Substitutions in a minibinder against a MazG-like family protein

The target is a MazG-like family protein.

Target sequence: MAMHDKEFDITRSLKIIEKLKAQLLSDVANLFSGMLDYGNQSYQDRGDLLANIIILTYLLAKRLGIPYNTLDMKIRNKLKVGILENTDEQEWFADLTALLRHLDGAYEKNRRS

Starting binder: SGLTEAEIQALKAEYRQVVKLMKELAQEKKQIVEDADGDNFSDAQTARLRQILIDFGKLVARGLTILWILNN

Predicted structure:
């Protein structure tokens, strides 16, 4: 591993990584701002914050060496494990199963197009 | 059950302070990153960025605890 290549990538990635982390902290703080008084934060604003957090998590993962498709596979695998571990929790089991089905449906549609 | 109205309002006030501090830490981090000379952080900047993350994490934990108390 060449020191020049690693230092160059780390320097560029480090500032970008710190920017992504700063924005993530800001979005989490804004989400918390609405959790006490849901009337002060619209449904649309919560959706935008959650979507931004998801986007930032993928971008951060990529900068940390985890490609988008790898993160997708890790999410699906964690859902599969979570479903098996929560067969006694009907509501949680159903939520995780529906999310996995949603993600698998989006994957299949994208592959066929 | 068990909490007076005064205790509920005190927890809500603490929660608002927790969120205010979280926002201030996030803004400070943004400013440190913006102030960095190109892609280089000084030792002082690096130490502060690390401490911001630690303090933010403590605030998240306290905020979640307050929300749990208020909902149970």
């Amino acid at each position: 591993m060449a020191m020049h290549d690693k230092e160059f990538d780390i320097t560029r990635s480090l500032k970008i990584i710190e920017k992504l982390k700063a924005q993530l902290l800001s979005d989490v703080a804004n989400l918390f701002s609405g959790m006490l008084d849901y009337g002060n934060q619209s449904y649309q604003d919560r959706g935008d914050l959650l979507a931004n957090i998801i986007i930032l998590t993928y971008l951060l993962a990529k900068r940390l060496g985890i490609p988008y498709n790898t993160l997708d596979m890790k999410i699906r695998n964690k859902l599969k494990v979570g479903i098996l571990e929560n067969t006694d929790e009907q509501e949680w089991f159903a939520d995780l199963t529906a999310l996995l089905r949603h993600l698998d449906g989006a994957y299949e549609k994208n592959r066929r197009s | 059950s068990g909490l007076t109205e005064a205790e509920i309002q005190a927890l809500k006030a603490e929660y608002r302070q927790v969120v205010k501090l979280m926002k201030e830490l996030a803004q400070e981090k943004k400013q440190i990153v913006e102030d960095a000379d190109g892609d280089n952080f000084s030792d002082a900047q690096t130490a502060r960025l690390r401490q911001i993350l630690i303090d933010f994490g403590k605030l998240v934990a306290r905020g979640l605890t307050i929300l749990w108390i208020l909902n149970n």

All structures and outcomes here are computed, and none rests on a binding measurement.

Step 1. Y15R + K30S + D39S + G63V is predicted to destabilize the complex. In the starting binder, Y15 on helix 1 lies against the target's F32 and L36 and hydrogen-bonds to the F32 backbone, while K30 hydrogen-bonds to the target's Q23. Binder D39 and G63 only graze the surface. Putting a charge in the hydrophobic contact at position 15 may be costly, but the variant cannot be placed reliably and no single substitution can be blamed. The starting design remains the current lead.

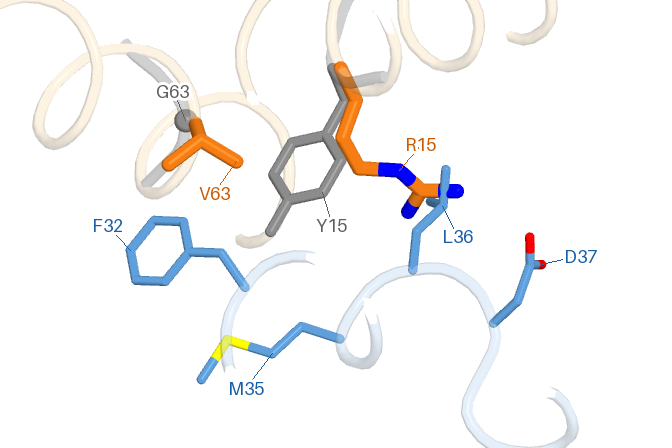
Y15R + G63V, laid onto the earlier design's pose near target F32, M35, L36 and D37, with old side chains gray, new ones orange and target residues blue. These views use one predicted model apiece and draw its polar contacts as dashes; only those that persist from model to model count as bonds in the text.

Step 2. G38V leaves the predicted stability essentially unchanged. This position in the binder's loop exchanges a glancing contact with the target's K15 for equally faint ones with F8 and T11, and binder R16 loses touch with target L36. The valine seems to bury too little surface to matter, and it is not kept.

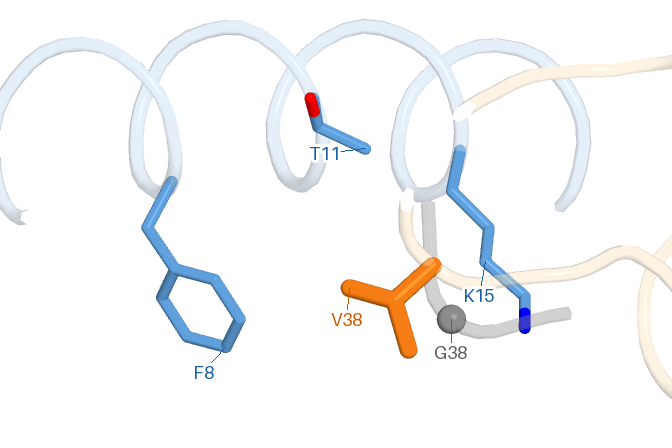
G38V with target F8, T11 and K15.

Step 3. K29E is predicted to stabilize the complex and becomes the current lead. On binder helix 1, K29 forms a salt bridge with the target's E18 but also sits near the positive K21. Glutamate removes that repulsion, only to face the like charge of E18. Elsewhere, binder L49 comes to rest on E18, while binder K23 loses its hydrogen bond to target S33. Relief near K21 may help, but these mixed changes do not clearly explain the gain.

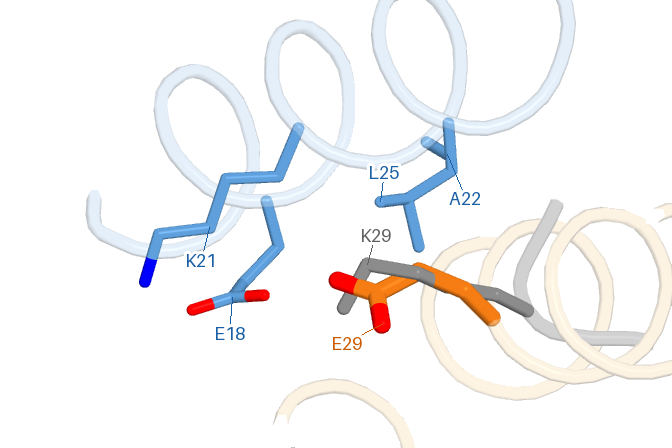
K29E with target E18, K21, A22 and L25.

Step 4. With F56K, the complex is predicted to be strongly destabilized. F56, on binder helix 2, covers the target's L25 and V28, and the lysine variant has no dependable docked structure. The likely cause is that a charged group would have to give up its water beside hydrophobic side chains that offer nothing in return. F56 stays.

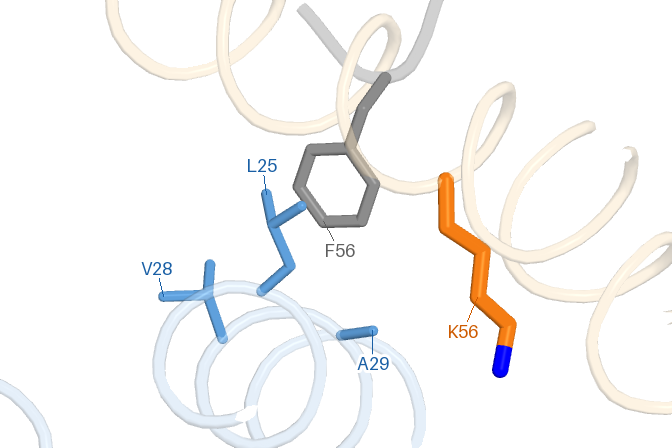
F56K with target L25, V28 and A29.

Step 5. E34A is predicted to have no appreciable effect. The glutamate, on binder helix 1, only brushes the target's K15, and alanine makes no lasting contact. So marginal a charge apparently contributes little, and the current lead stands.

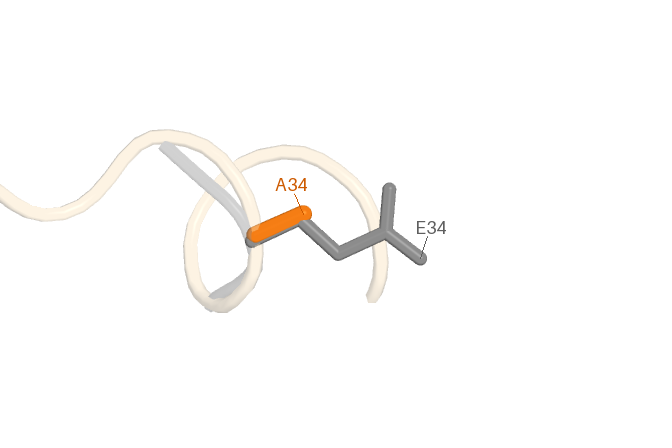
E34A, with the old binder laid onto the new pose and no target residue near enough to draw.

Step 6. K23F + E29K + R50D + I69L stabilizes the complex in the prediction, and all four are carried forward. F23, on binder helix 1, extends the lysine's contact with target A29 to N30. Binder K29 regains its salt bridge to target E18, along with its proximity to K21. D50 and L69, on helix 2, stay clear of the target, while the backbone of binder A36 gains a hydrogen bond to target K15. The new aromatic surface is a plausible contributor, but its share cannot be separated from the others.

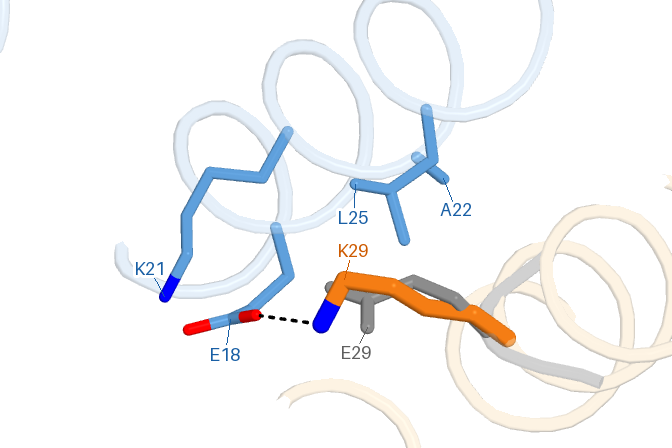
E29K with target E18, K21, A22 and L25.

Step 7. L53E is predicted to stabilize the complex further, giving a new current lead. On binder helix 2, leucine rests against the target's L25. Glutamate gives up that contact and forms a salt bridge with target K21, although it also lies near the negative E18. Binder L49 returns to E18, and binder V33 loses a backbone hydrogen bond to target K15. Pairing with K21 appears to outweigh the costs, so a hydrophobic contact next to a charged patch can be worth trading.

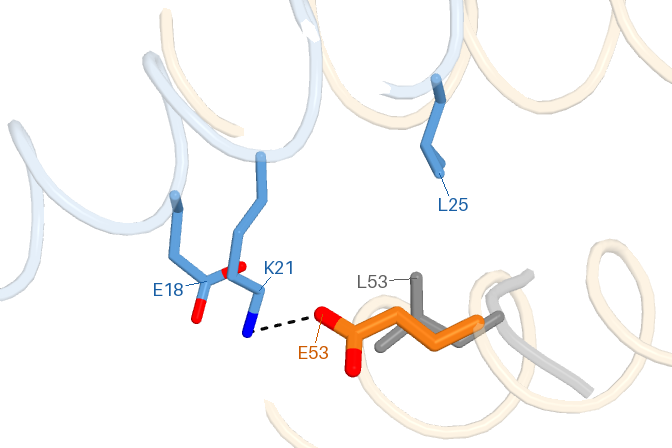
L53E with target E18, K21 and L25.

Step 8. E34A, now made in this lead, is predicted to be neutral. Neither glutamate nor alanine at this helix 1 position keeps any steady hold on the target, in keeping with step 5. E34 is retained.

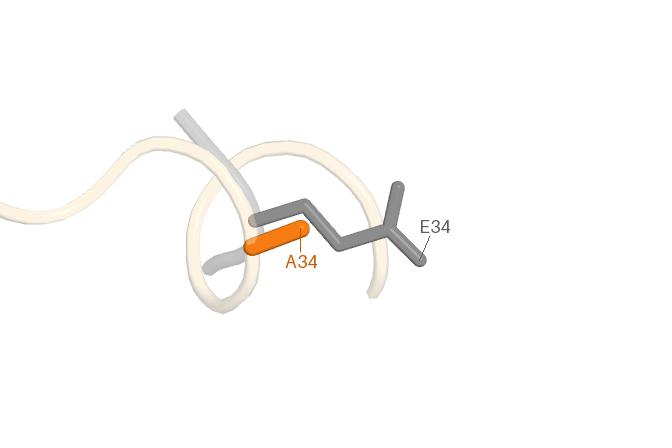
E34A, with no target residue close enough to be shown.

Step 9. D39Y neither stabilizes nor destabilizes the modelled complex appreciably. In the binder's loop, aspartate touches the target's T11 and R12, and tyrosine reaches F8 and K15 as well. The wider footprint brings no benefit, perhaps because contacts made from a loop at the rim are loosely held. D39 stays.

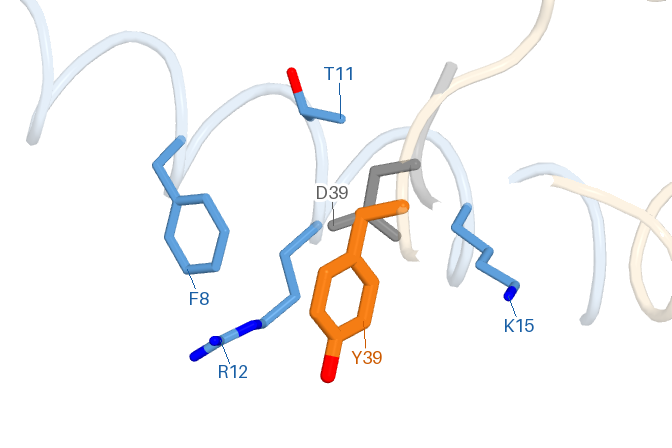
D39Y with target F8, T11, R12 and K15.

Step 10. Destabilization is predicted for F23K + E53L, which restores two starting residues. Binder K23 recovers its hydrogen bond to target S33 but no longer covers N30. Binder L53 returns to target L25 at the price of the salt bridge with K21. Given step 7, the change at position 53 could account for the loss by itself, so the role of position 23 remains open. The current lead is unchanged.

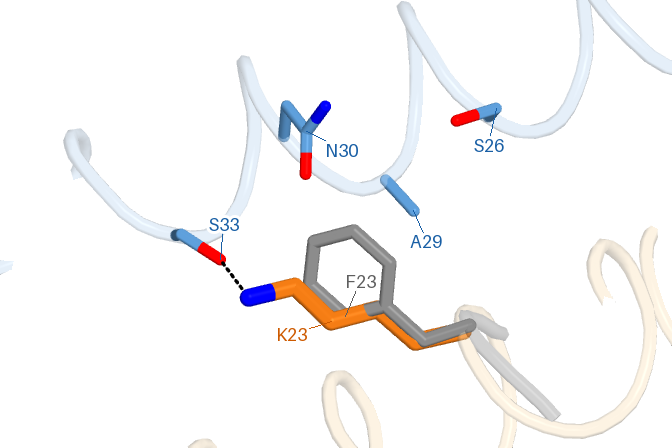
F23K with target S26, A29, N30 and S33.

Step 11. Y15F makes little difference to predicted stability. Without the hydroxyl, this helix 1 residue loses its hydrogen bond to the backbone of target F32, but the ring still lies against F32 and L36 and now meets M35. Either the bond is worth little or the extra packing repays it. Y15 is kept.

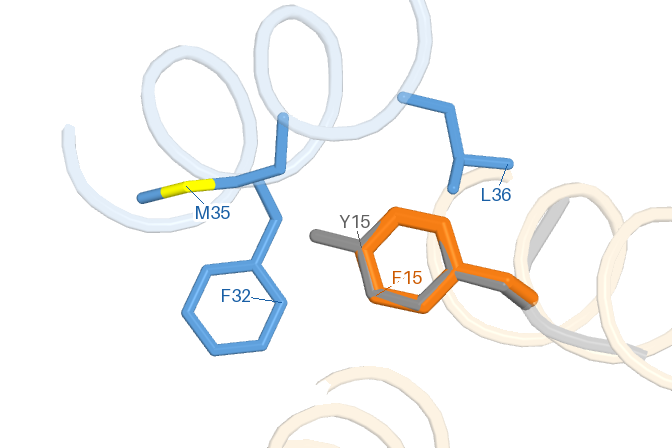
Y15F with target F32, M35 and L36.

Step 12. V19H + F23H + V33E + G63L is predicted to destabilize the complex severely and is discarded. In the current lead, binder V19 sits against target F32 and S33, F23 against A29 and N30, and V33 against K15, E18 and K19. All three helix 1 positions become more polar, while leucine adds bulk on helix 2 where glycine skims target F32. Lost hydrophobic packing and crowding are both plausible, but with no trustworthy placement of the variant they cannot be told apart.

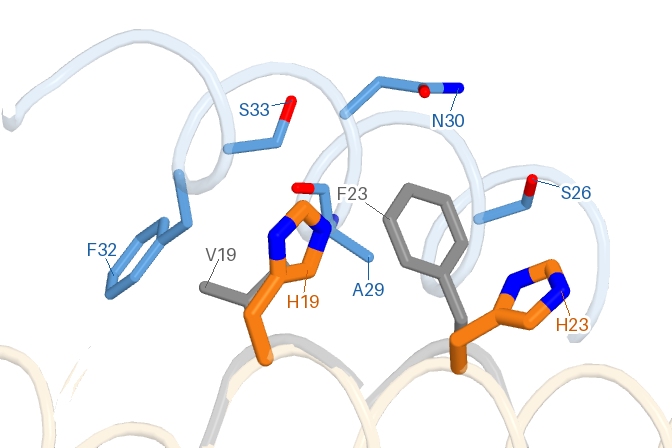
F23H + V19H, laid onto the earlier design's pose, with target S26, A29, N30, F32 and S33.

Step 13. For A36Q + F41W + I52W + G63V, a large destabilization is predicted. In the binder's loop, F41 rests on target K15 and E18, and A36 grazes K15. On helix 2, I52 and G63 lightly touch target L25 and F32, respectively. Every replacement is larger, so crowding may explain why no convincing complex emerges. Enlarging G63 also accompanies the losses in steps 1 and 12, though it is never tested alone. None of these substitutions is kept.

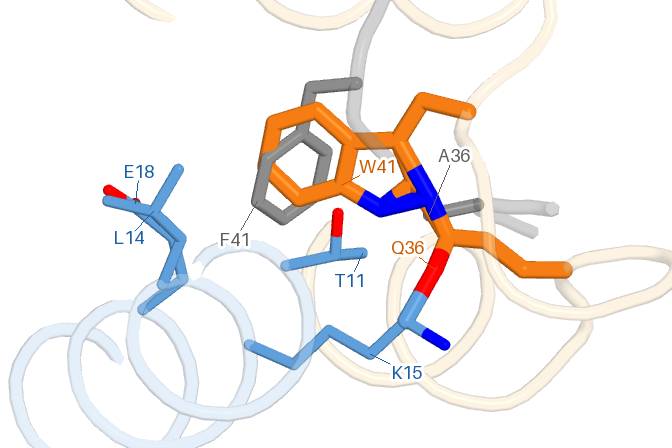
F41W + A36Q with target T11, L14, K15 and E18.

Step 14. A36G is predicted to leave the complex about as stable as before. Alanine and glycine at this binder loop position make the same faint contact with target K15, so the methyl group seems dispensable. The current lead keeps A36.

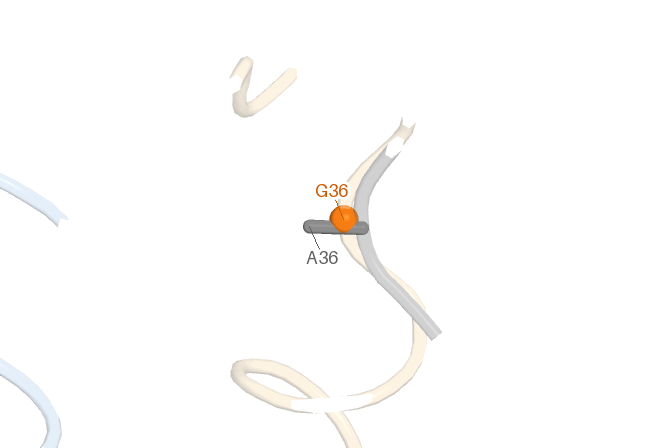
A36G, with no target residue within drawing range.

Step 15. K29F + L49S is predicted to stabilize the complex, and the pair enters the current lead. Binder F29 gives up the salt bridge to target E18, escapes the repulsion from K21, and lies across E18, K21, A22 and L25. Charged side chains have hydrocarbon stems on which a ring can rest. On helix 2, the smaller S49 largely withdraws from E18, while binder V33 regains its backbone hydrogen bond to target K15. Like step 3, this suggests that lysine is an imperfect fit at position 29, although the two substitutions are not tested separately.

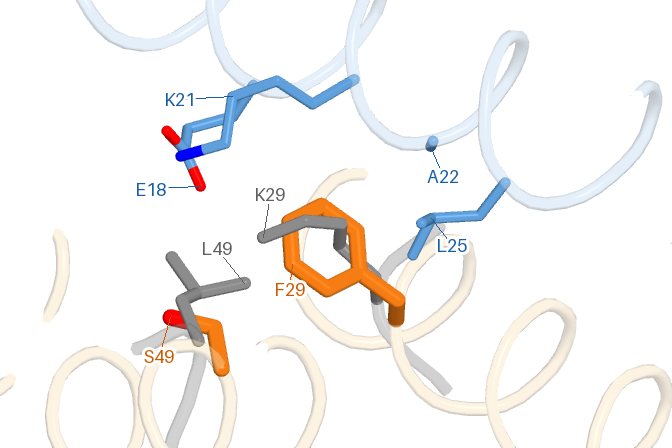
K29F + L49S with target E18, K21, A22 and L25.

Step 16. M22I destabilizes the modelled complex. From binder helix 1, methionine reaches the target's V28, A29 and F32. Isoleucine, shorter and branched near the backbone, keeps A29 and F32 but misses V28, and binder R16 also slips off target L36. Both residues are hydrophobic, so reach and shape probably make the difference. M22 stays.

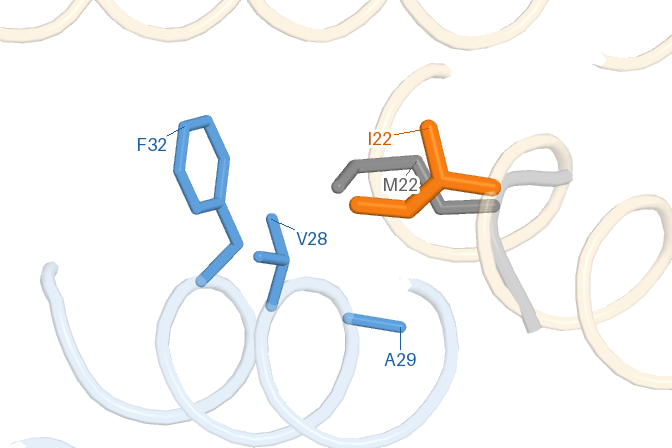
M22I with target V28, A29 and F32.

Step 17. R16K + F23Y + D39H + F41Y is predicted to destabilize the complex and is set aside. Binder Y23 adds hydrogen bonds to target N30 and S33, but the other positions lose ground. K16 lacks the arginine's contact with target L36 and its salt bridge to D37. In the loop, H39 loses the hydrogen bonds that aspartate makes in this lead to target S13 and the K15 backbone, and Y41 keeps target E18 but leaves L14 and K15. Backbone hydrogen bonds from binder V33 and A36 to K15 also vanish. Together, these losses seem to outweigh the new bonds.

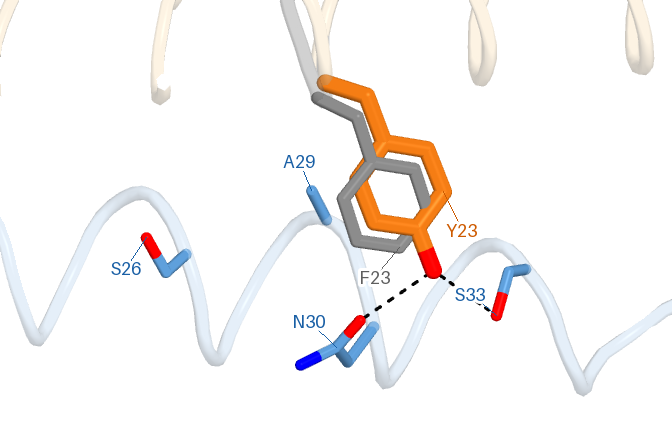
F23Y with target S26, A29, N30 and S33.

Step 18. R16H + F23I comes out level with the current lead in predicted stability and is not adopted. On helix 1, H16 loses the salt bridge to target D37 and only skims L36, while I23 retains just a light touch on target A29. New contacts from binder A26, F56 and L67 to target S26, A29 and L36, respectively, may compensate. Neither R16 nor F23 appears indispensable.

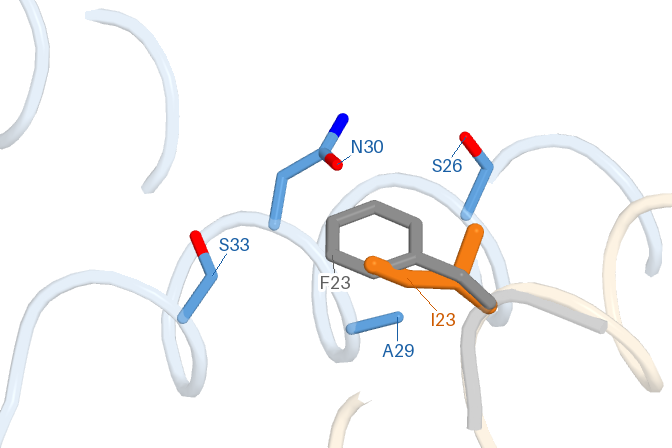
F23I with target S26, A29, N30 and S33.

Step 19. E34Y + D39E is predicted to destabilize the complex and is not kept. Binder Y34 finds no steady partner. E39 preserves the loop's charge but, one methylene longer, loses the hydrogen bonds to target S13 and the K15 backbone. As in step 17, binder V33 and A36 also lose their bonds to K15. Aspartate's geometry may help seat the loop in this lead, although tyrosine is tolerated in an earlier one and a cost from Y34 cannot be excluded.

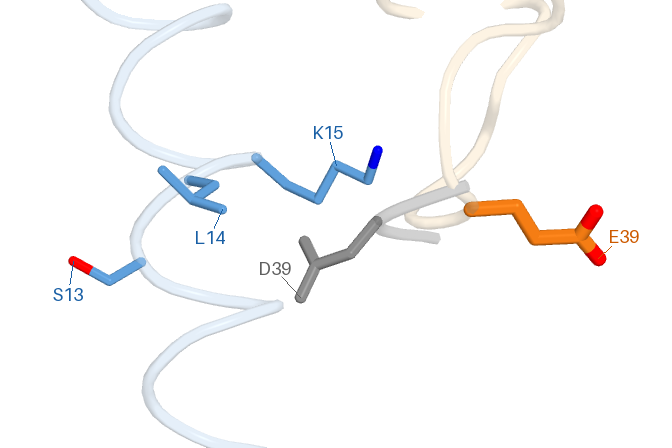
D39E with target S13, L14 and K15.

The best design overall is that of step 15. It carries K23F + K29F + L49S + R50D + L53E + I69L and is predicted, with a confidently modelled interface, to form a far more stable complex than the starting binder.

Final binder: SGLTEAEIQALKAEYRQVVKLMFELAQEFKQIVEDADGDNFSDAQTARSDQIEIDFGKLVARGLTILWLLNN

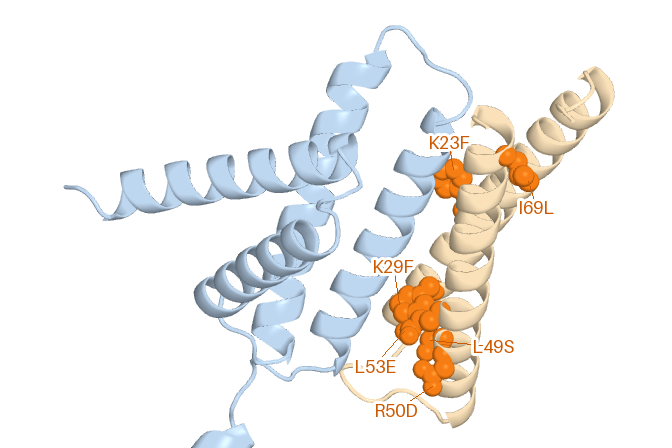
The final complex, with the target pale blue, the binder pale orange and side chains that differ from the start as orange spheres.

The predictions favor hydrophobic cover for the target's L25, V28, A29, F32, M35 and L36. The clearest requirements on the binder are F56, where lysine is very costly, and M22, which reaches further than isoleucine. Tyrosine or phenylalanine serves at position 15. V19, A26, V60, L64 and L67 complete this surface, though none is tested alone.

At the target's E18 and K21, the predictions favor binder glutamate at position 53 to pair with K21, and phenylalanine at 29, tested only alongside S49. Near target K15, they favor keeping binder V33, D39 and F41, with the loop's hydrogen bonds intact. Binder positions 16, 23, 34, 36 and 38 tolerate at least some change.

The predictions argue against a charge at binder position 56 and a shorter, branched residue at 22. Less certainly, since the evidence comes from combined substitutions, they also discourage enlarging G63 beside target F32, making V19 and V33 polar, and adding bulk at several interface positions at once.